How does a small protein hold on to a surface crowded with positive charge? The site considered here, on excinuclease ABC subunit C from Bacteroidota (the sequence may be a single domain of it), is lined with arginines and lysines, interspersed with tyrosines and the occasional leucine or glutamate. Each basic side chain offers a charged tip and a greasy stem, and a binder must meet one or the other while competing with water.

The target sequence is: MEIGVYILYCRNERFYVGSTNDLERRIFSHQNGYVKATKNILPIKLVAFIPCSDLKSARQFEYKIKKMKSRKYTEQLVLEYAV

The starting design, a 94-residue minibinder, is: QEENKLKKLELALKLIEKVIEKMKKYLKKNNDEDIDDDDAKYIMLEFQDEVLKEEYKKRKDEYSEKDFEIIYDMNKDFVEDNYTPEELKKIFLQ

Predicted complex (target, then binder):
């Protein structure tokens, strides 16, 4: 059970950024089409994971990444935290 | 077991109602009908954290902090699984 921010690469060639306290469970949900935001852009691939100390920190970092609205910044995170 | 999960789910649903009420108040007070989707989600999650902390203080003889972390995660996932940000804003602006 891993807490942090995850980054998915999706069929539409865009990244999806999320946060979780259980990475394995959350990726399973995406892959099986249970998540409304990504079900229409499957398949997805986990490309990065940024460990965080707690859910609040993960949520705050997810928000920061989304507010940047910068593919370049997201790509830099993927290079640094590649799985 | 299933009874423990059901109790947690019932509490989670009750707490969601409180979060929606806080969100509606916030949007009305700030006159922010054009709030960005990501901002709205973040503020909603801050209210969820606030509500859970309040309930934890009231119920710490019944539930552990770990139980409330599970309830938080259940609420967050439920919302993300079933609603787009646009749909959530419609609920908050009713």
């Amino acid at each position: 059970m891993e807490i942090g921010v995850y980054i998915l690469y999706c069929r539409n060639e865009r990244f999806y950024v999320g946060s979780t306290n259980d990475l394995e469970r959350r990726i399973f949900s995406h892959q099986n089409g249970y998540v409304k935001a990504t079900k229409n852009i499957l398949p997805i691939k986990l490309v990065a994971f940024i460990p965080c100390s707690d859910l609040k920190s993960a949520r705050q970092f997810e928000y920061k990444i989304k507010k940047m609205k910068s593919r370049k910044y997201t790509e830099q995170l993927v290079l640094e935290y590649a799985v | 077991q299933e009874e423990n999960k059901l109790k947690k789910l019932e509490l989670a649903l009750k707490l969601i109602e409180k979060v929606i009420e806080k969100m509606k108040k916030y949007l009305k007070k700030n006159n922010d009908e054009d709030i960005d989707d990501d901002d709205a989600k973040y503020i909603m999650l801050e209210f969820q954290d606030e509500v859970l902390k309040e309930e934890y203080k009231k119920r710490k003889d019944e539930y552990s902090e770990k139980d409330f972390e599970i309830i938080y995660d259940m609420n967050k996932d439920f919302v993300e699984d079933n609603y787009t940000p646009e749909e959530l804003k419609k609920i908050f602006l009713q």

All structures and outcomes below come from a structure prediction model, not from measurement, and real binding may differ. Each round mutates the incumbent, the best design so far, and is judged against it.

Q: In round 1, what does N82W do in the binder's third helix?

A: Predicted affinity is far lower. The asparagine only grazes target K36, and with tryptophan the model cannot place the binder reliably. So light a contact does not explain the loss, though the bulky ring may disturb the end of the helix. The mutation is dropped.

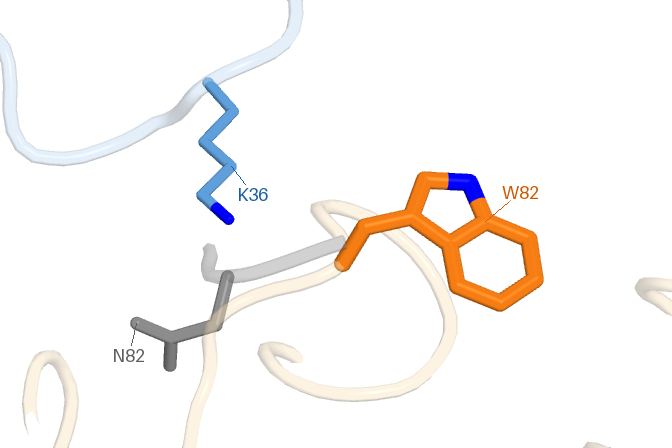
N82W near target K36, with the old side chain in gray, the new one in orange and target residues in blue. In every panel, a dashed line is a polar contact in that particular model; the description keeps to bonds found in a majority of the models.

Q: Round 2 tries N82Q at the same position. How does it fare?

A: It is predicted to be harmful, though less so than tryptophan. Glutamine keeps the amide and adds just one methylene, yet the docking again becomes uncertain. Both replacements are larger than asparagine, which suggests that its compact shape matters more than its faint contact with target K36. N82 stays.

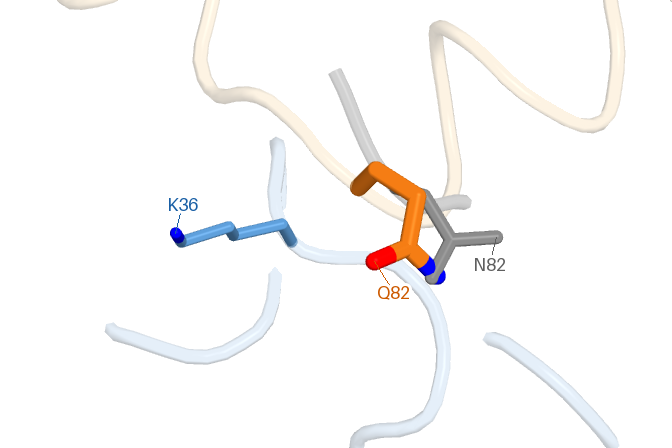
N82Q and target K36.

Q: What follows from Y83Q, in the binder loop just after that helix, in round 3?

A: Computed binding goes down. The tyrosine hardly reaches target K36, and the glutamine variant has no dependable placement. The contacts offer no explanation, but the ring could be supporting the binder's own loop. The incumbent stands.

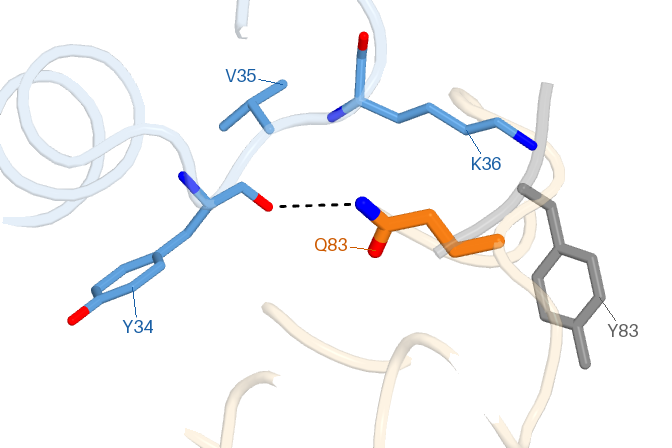
Y83Q with target Y34, V35 and K36.

Q: Round 4 combines D38E and Y42E in the binder's second helix. What is the result?

A: Predicted affinity decreases sharply, and the pair is discarded. Beforehand, D38 brushes target K69 and Y42 rests against target Y63. Afterwards, no clear binding arrangement emerges. Replacing an aromatic contact with a carboxylate is a plausible cause, but this round cannot separate the two mutations.

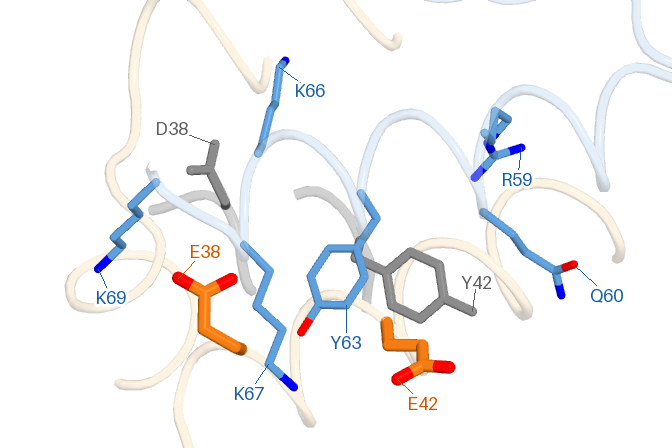
Y42E and D38E with target R59, Q60, Y63, K66, K67 and K69.

Q: In round 5, how does Y72R in the third helix compare?

A: It is predicted to be harmless, with no real gain. The tyrosine lies against target R59. Arginine keeps that contact and also reaches target L55, but brings its positive charge close to that of R59. Extra packing and repulsion may roughly cancel, and Y72 remains.

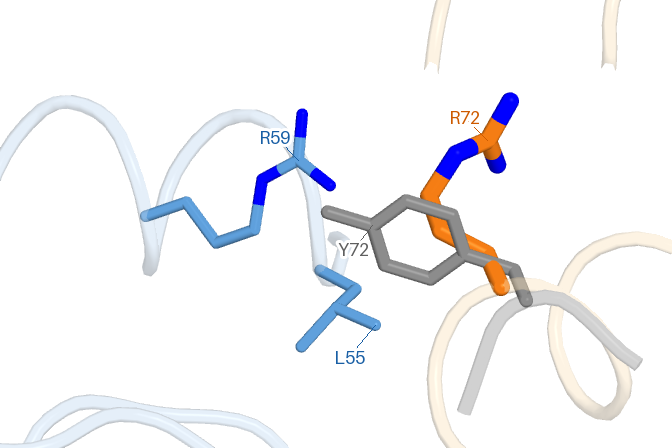
Y72R with target L55 and R59.

Q: What happens in round 6 with E87A, in the binder's fourth helix?

A: The mutation is expected to hurt badly. The glutamate forms a salt bridge with K36 in a target loop, which alanine cannot do, and the model no longer settles on a complex. Since this is the only mutation, the charge pair looks like an important anchor. E87 is retained.

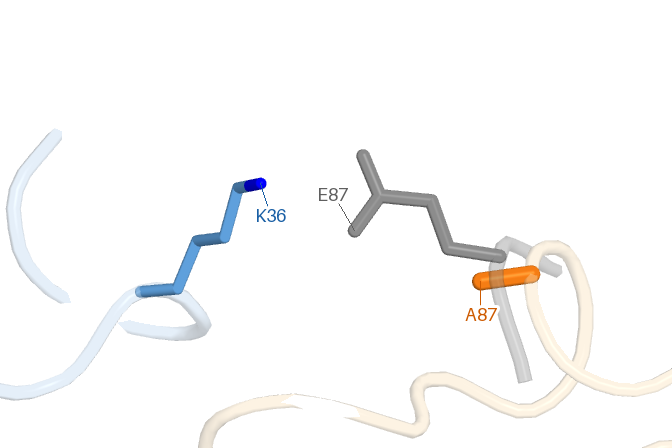
E87A and target K36, with the variant laid onto the earlier design's pose.

Q: Round 7 makes L45Y in the second helix. Does anything change?

A: Predicted affinity is about the same. Leucine has no consistent contact with the target, whereas tyrosine packs against target R59 and makes a hydrogen bond to it involving the backbone. Binder D36 also gains a salt bridge with target K67. New contacts need not add up to a better design, and L45 stays.

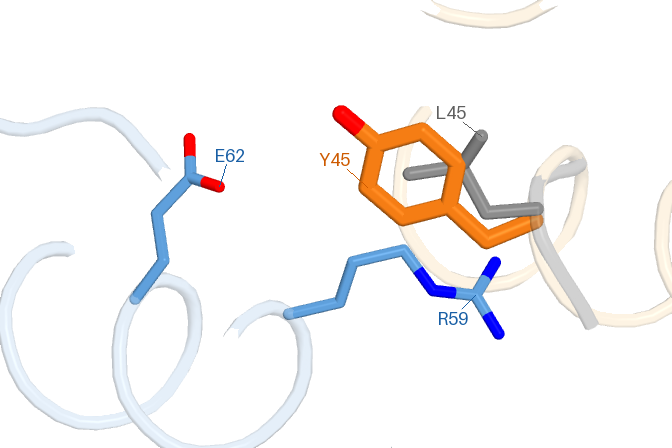
L45Y with target R59 and E62.

Q: What is the effect of E80W, in the third helix, in round 8?

A: Computed binding goes down steeply. E80 pairs with target R26, although it also sits near the like charge of target E62. Tryptophan removes both the attraction and the repulsion, and the binder's position becomes doubtful. The salt bridge probably outweighs the repulsion, or the ring does not fit. The incumbent is unchanged.

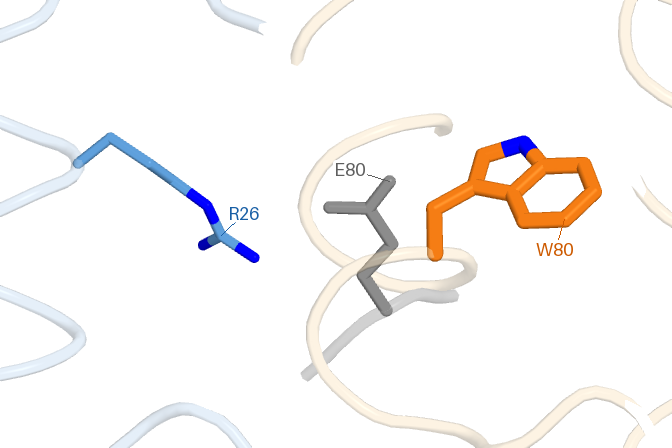
E80W and target R26, with the variant laid onto the earlier design's pose.

Q: Round 9 pairs Y72W with E80Y in the same helix. What comes of it?

A: Predicted affinity is much lower, and neither mutation is kept. Originally Y72 leans on target R59 and E80 bridges to target R26, but the variant yields no trustworthy complex. Suspicion falls on E80Y, because round 8 also put an aromatic ring in place of that acid. Y72W may contribute too.

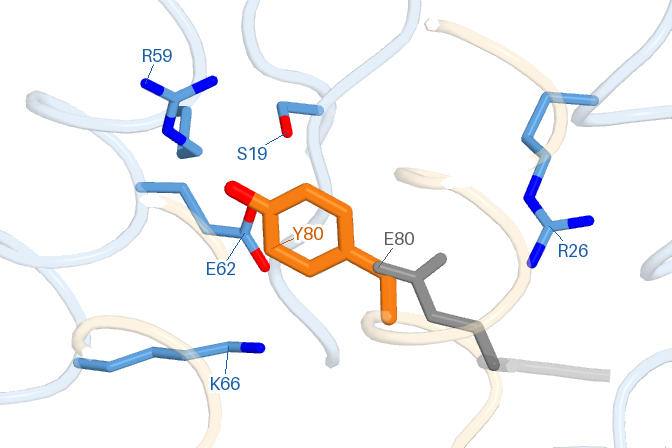
E80Y with target S19, R26, R59, E62 and K66, with the variant laid onto the earlier design's pose.

Q: In round 10, what do D73Q and K76R do together in the third helix?

A: Predicted affinity increases greatly, and this variant becomes the incumbent. D73 barely meets target N21, R25 and L55, while glutamine hydrogen-bonds to the backbone of target S19 and packs against L55. K76 hydrogen-bonds to S19, while arginine forms a salt bridge with target E62, despite the nearby positive charge of target K66.

Elsewhere, binder L45 (through a backbone interaction) and Y72 gain hydrogen bonds with target Y63, and binder K41 no longer crowds K66. A neutral amide plausibly suits a leucine neighbour better than an acid does, and a guanidinium suits a glutamate, but the credit belongs to the pair.

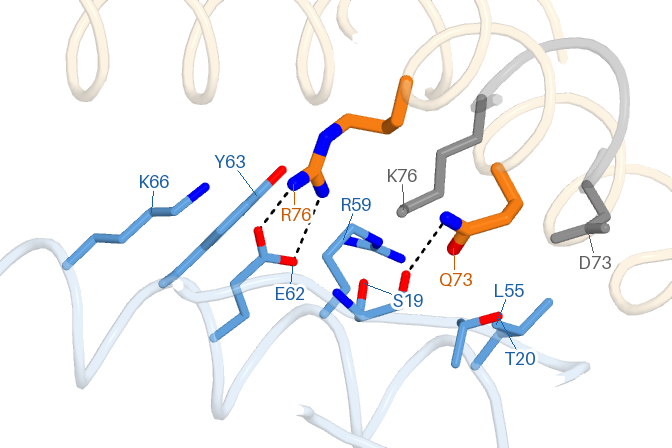
K76R and D73Q with target S19, T20, L55, R59, E62, Y63 and K66.

Q: Round 11 introduces D49M in the second helix. Which way does it go?

A: It is predicted to be helpful and is carried forward. The aspartate's salt bridge with target R59 gives way to methionine packing against R59 and Y63. Binder Y42 now also rests on target K66 and K69, and binder L45 on target E62, although the hydrogen bonds from L45 and Y72 to Y63 disappear. A flexible nonpolar chain seems to suit the arginine stem and tyrosine ring better than a charge does.

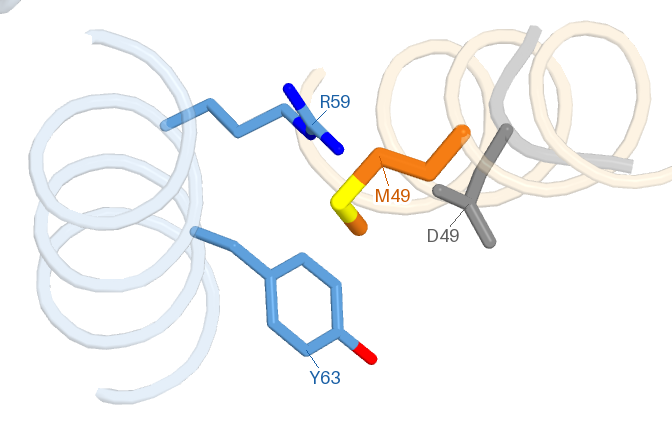
D49M with target R59 and Y63.

Q: What about E65A together with N82W, both in the third helix, in round 12?

A: The combination is expected to hurt severely and is set aside. In the incumbent, E65 forms a salt bridge with target K56 and N82 skims target K36. The variant cannot be docked with any certainty. N82W alone produced a similar drop in round 1, so this says little about the value of E65.

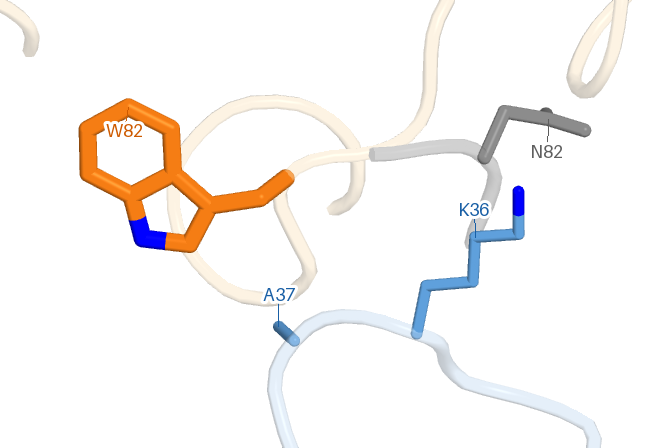
N82W with target K36 and A37, with the variant laid onto the earlier design's pose.

Q: Round 13 shortens an acid in the third helix with E69D. What is the outcome?

A: Computed binding goes up, giving a new incumbent. Glutamate packs against target L55 and K56 and pairs with target R59. Aspartate keeps the L55 contact and the salt bridge but no longer rests on K56. The contacts do not account for the gain, though a shorter side chain may lose less freedom when it binds.

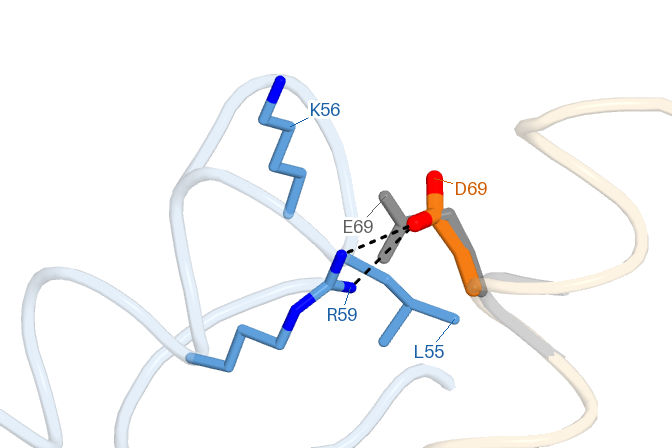
E69D with target L55, K56 and R59.

Q: In round 14, how do K41R in the second helix and D77V in the third fare?

A: Predicted affinity falls a long way, so the incumbent stays. K41 sits near the like charge of target R14, and D77 both packs and pairs with target R26. With the mutations, the model finds no convincing fit. Arginine leaves the repulsion unresolved, while valine removes the charge pair and is poorly suited to helices. D77V is the likelier cause, but it is not tested alone.

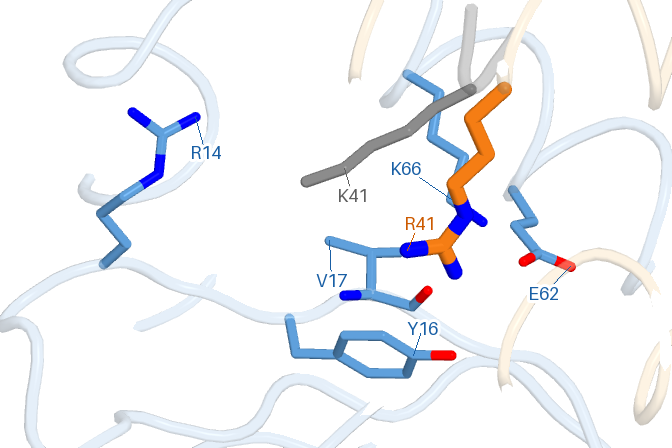
K41R with target R14, Y16, V17, E62 and K66, with the variant laid onto the earlier design's pose.

Q: What does Y42T do in the second helix in round 15?

A: Computed binding holds roughly level. Tyrosine spreads across target Y63, K66, K67 and K69, whereas threonine only just reaches the first three. Binder D38 stops packing on K69 and M49 on target R59, while binder K41 escapes the repulsion of target R14. That relief might offset the lost packing, or the ring may matter less than it appears to. The mutation is not adopted.

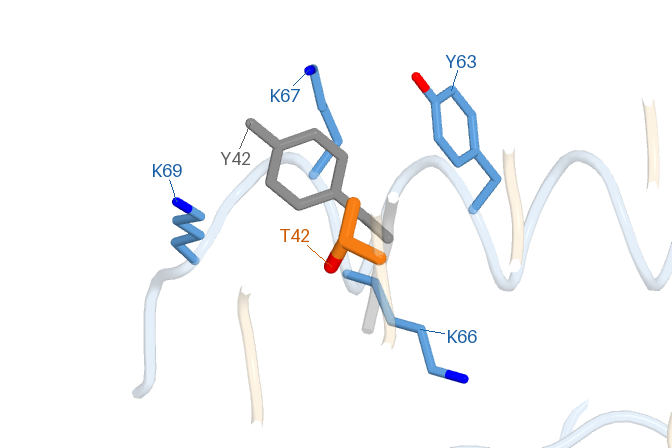
Y42T with target Y63, K66, K67 and K69.

Q: Round 16 makes D38I in the second helix and R76M in the third. What follows?

A: The pair is predicted to be very harmful and is rejected. D38 gives up its salt bridge with target R14 and its packing on target K69, and isoleucine lies against target Y63, K66 and K67 instead. R76 loses its bridge to target E62, along with its repulsion from K66, and methionine rests on target R59.

The whole binder shifts: its D39 switches from target K69 to K67, and its K41 trades repulsion from R14 for repulsion from K66. The lost charge pairs probably help fix its position, though their separate contributions are unknown.

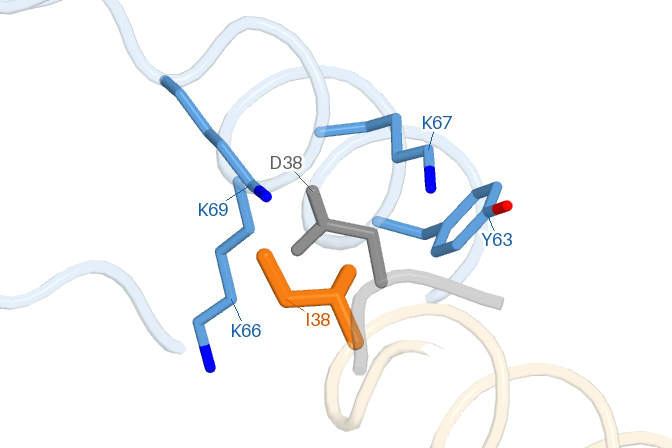
D38I with target Y63, K66, K67 and K69, with the old binder laid onto the new pose.

Q: In round 17, what does D38E do by itself?

A: Predicted affinity is essentially unchanged, and D38 stays. Glutamate preserves both the salt bridge with target R14 and the packing on target K69, and binder K41 is no longer close to R14. Either acid seems to serve. This points toward Y42E as the trouble in round 4, although the incumbent has changed since then.

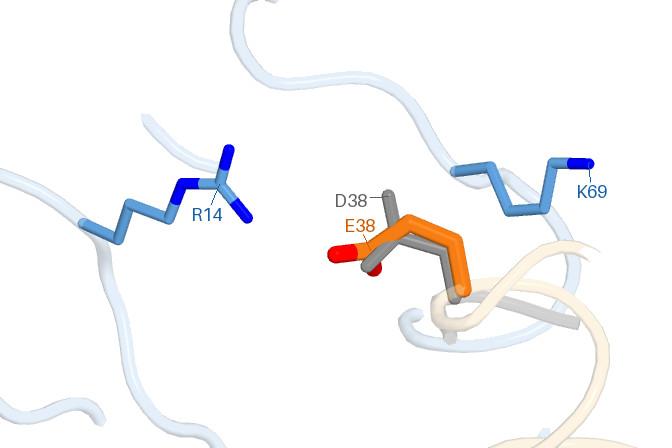
D38E with target R14 and K69.

Q: Round 18 tries Y72D in the third helix. How does it compare?

A: Predicted affinity is higher, and the variant takes over as incumbent. Tyrosine packs against target R59, whereas aspartate forms a salt bridge with it and touches target L55. Binder D69 gives up its own bridge to R59, and Q73 leaves target S19 and L55 to hydrogen-bond with target N21. Binder M49 reaches target Q60, while R76 comes near the like charge of R59.

Position 72 may be better placed than 69 to pair with R59. Still, arginine here did no harm in round 5, on the starting design, so charge alone is unlikely to be the whole explanation.

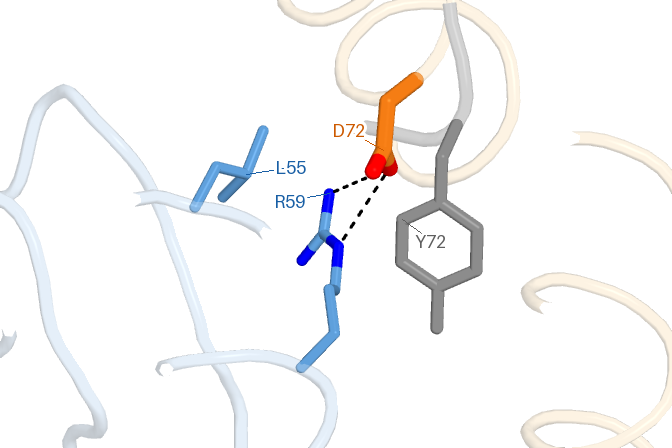
Y72D with target L55 and R59.

Q: What happens when round 19 applies Y42T to this incumbent?

A: Again it is predicted to be harmless but no better, and Y42 is kept. Threonine now packs against target Y63, K66 and K67, missing the tyrosine's contact with K69. Binder D36 and D38 also lose their interactions with target K69, and binder E65 its salt bridge with target K56. The level result suggests that neither the ring nor these contacts are essential.

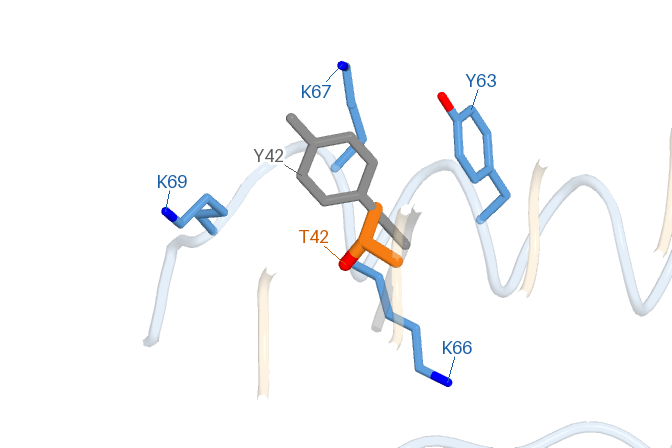
Y42T with target Y63, K66, K67 and K69.

The best design overall comes from round 18 and carries D49M, E69D, Y72D, D73Q and K76R. Its predicted affinity is far higher than that of the starting design, and its interface is modelled with confidence.

The final sequence is: QEENKLKKLELALKLIEKVIEKMKKYLKKNNDEDIDDDDAKYIMLEFQMEVLKEEYKKRKDEYSEKDFDIIDQMNRDFVEDNYTPEELKKIFLQ

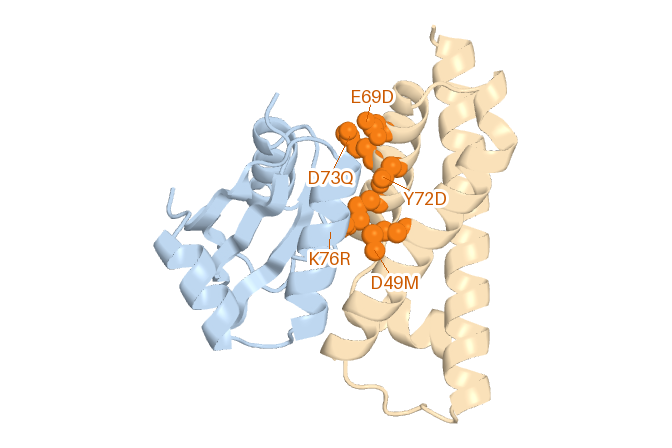
The whole final complex, with the target in pale blue, the binder in pale orange and the side chains that differ from the start as orange spheres.

For this target, the predictions favor well-placed acids facing its basic residues. The clearest cases are binder E87 against target K36 and binder E80 against target R26, with D77 and D81 also pairing with R26. Near target L55 and R59, short aspartates are favored at binder positions 69 and 72, and either acid serves at 38 opposite target R14. The target's E62 is met by binder R76, favored together with the neutral amide of Q73. Against target Y63 and the stem of R59, the predictions prefer methionine to aspartate at binder position 49, while 42 accepts tyrosine or threonine.

They argue against removing the acid at binder position 87, placing an aromatic ring at 80, or making both 38 and 76 nonpolar. They also favor leaving binder N82 and Y83 alone, even though both barely meet the target in the starting design.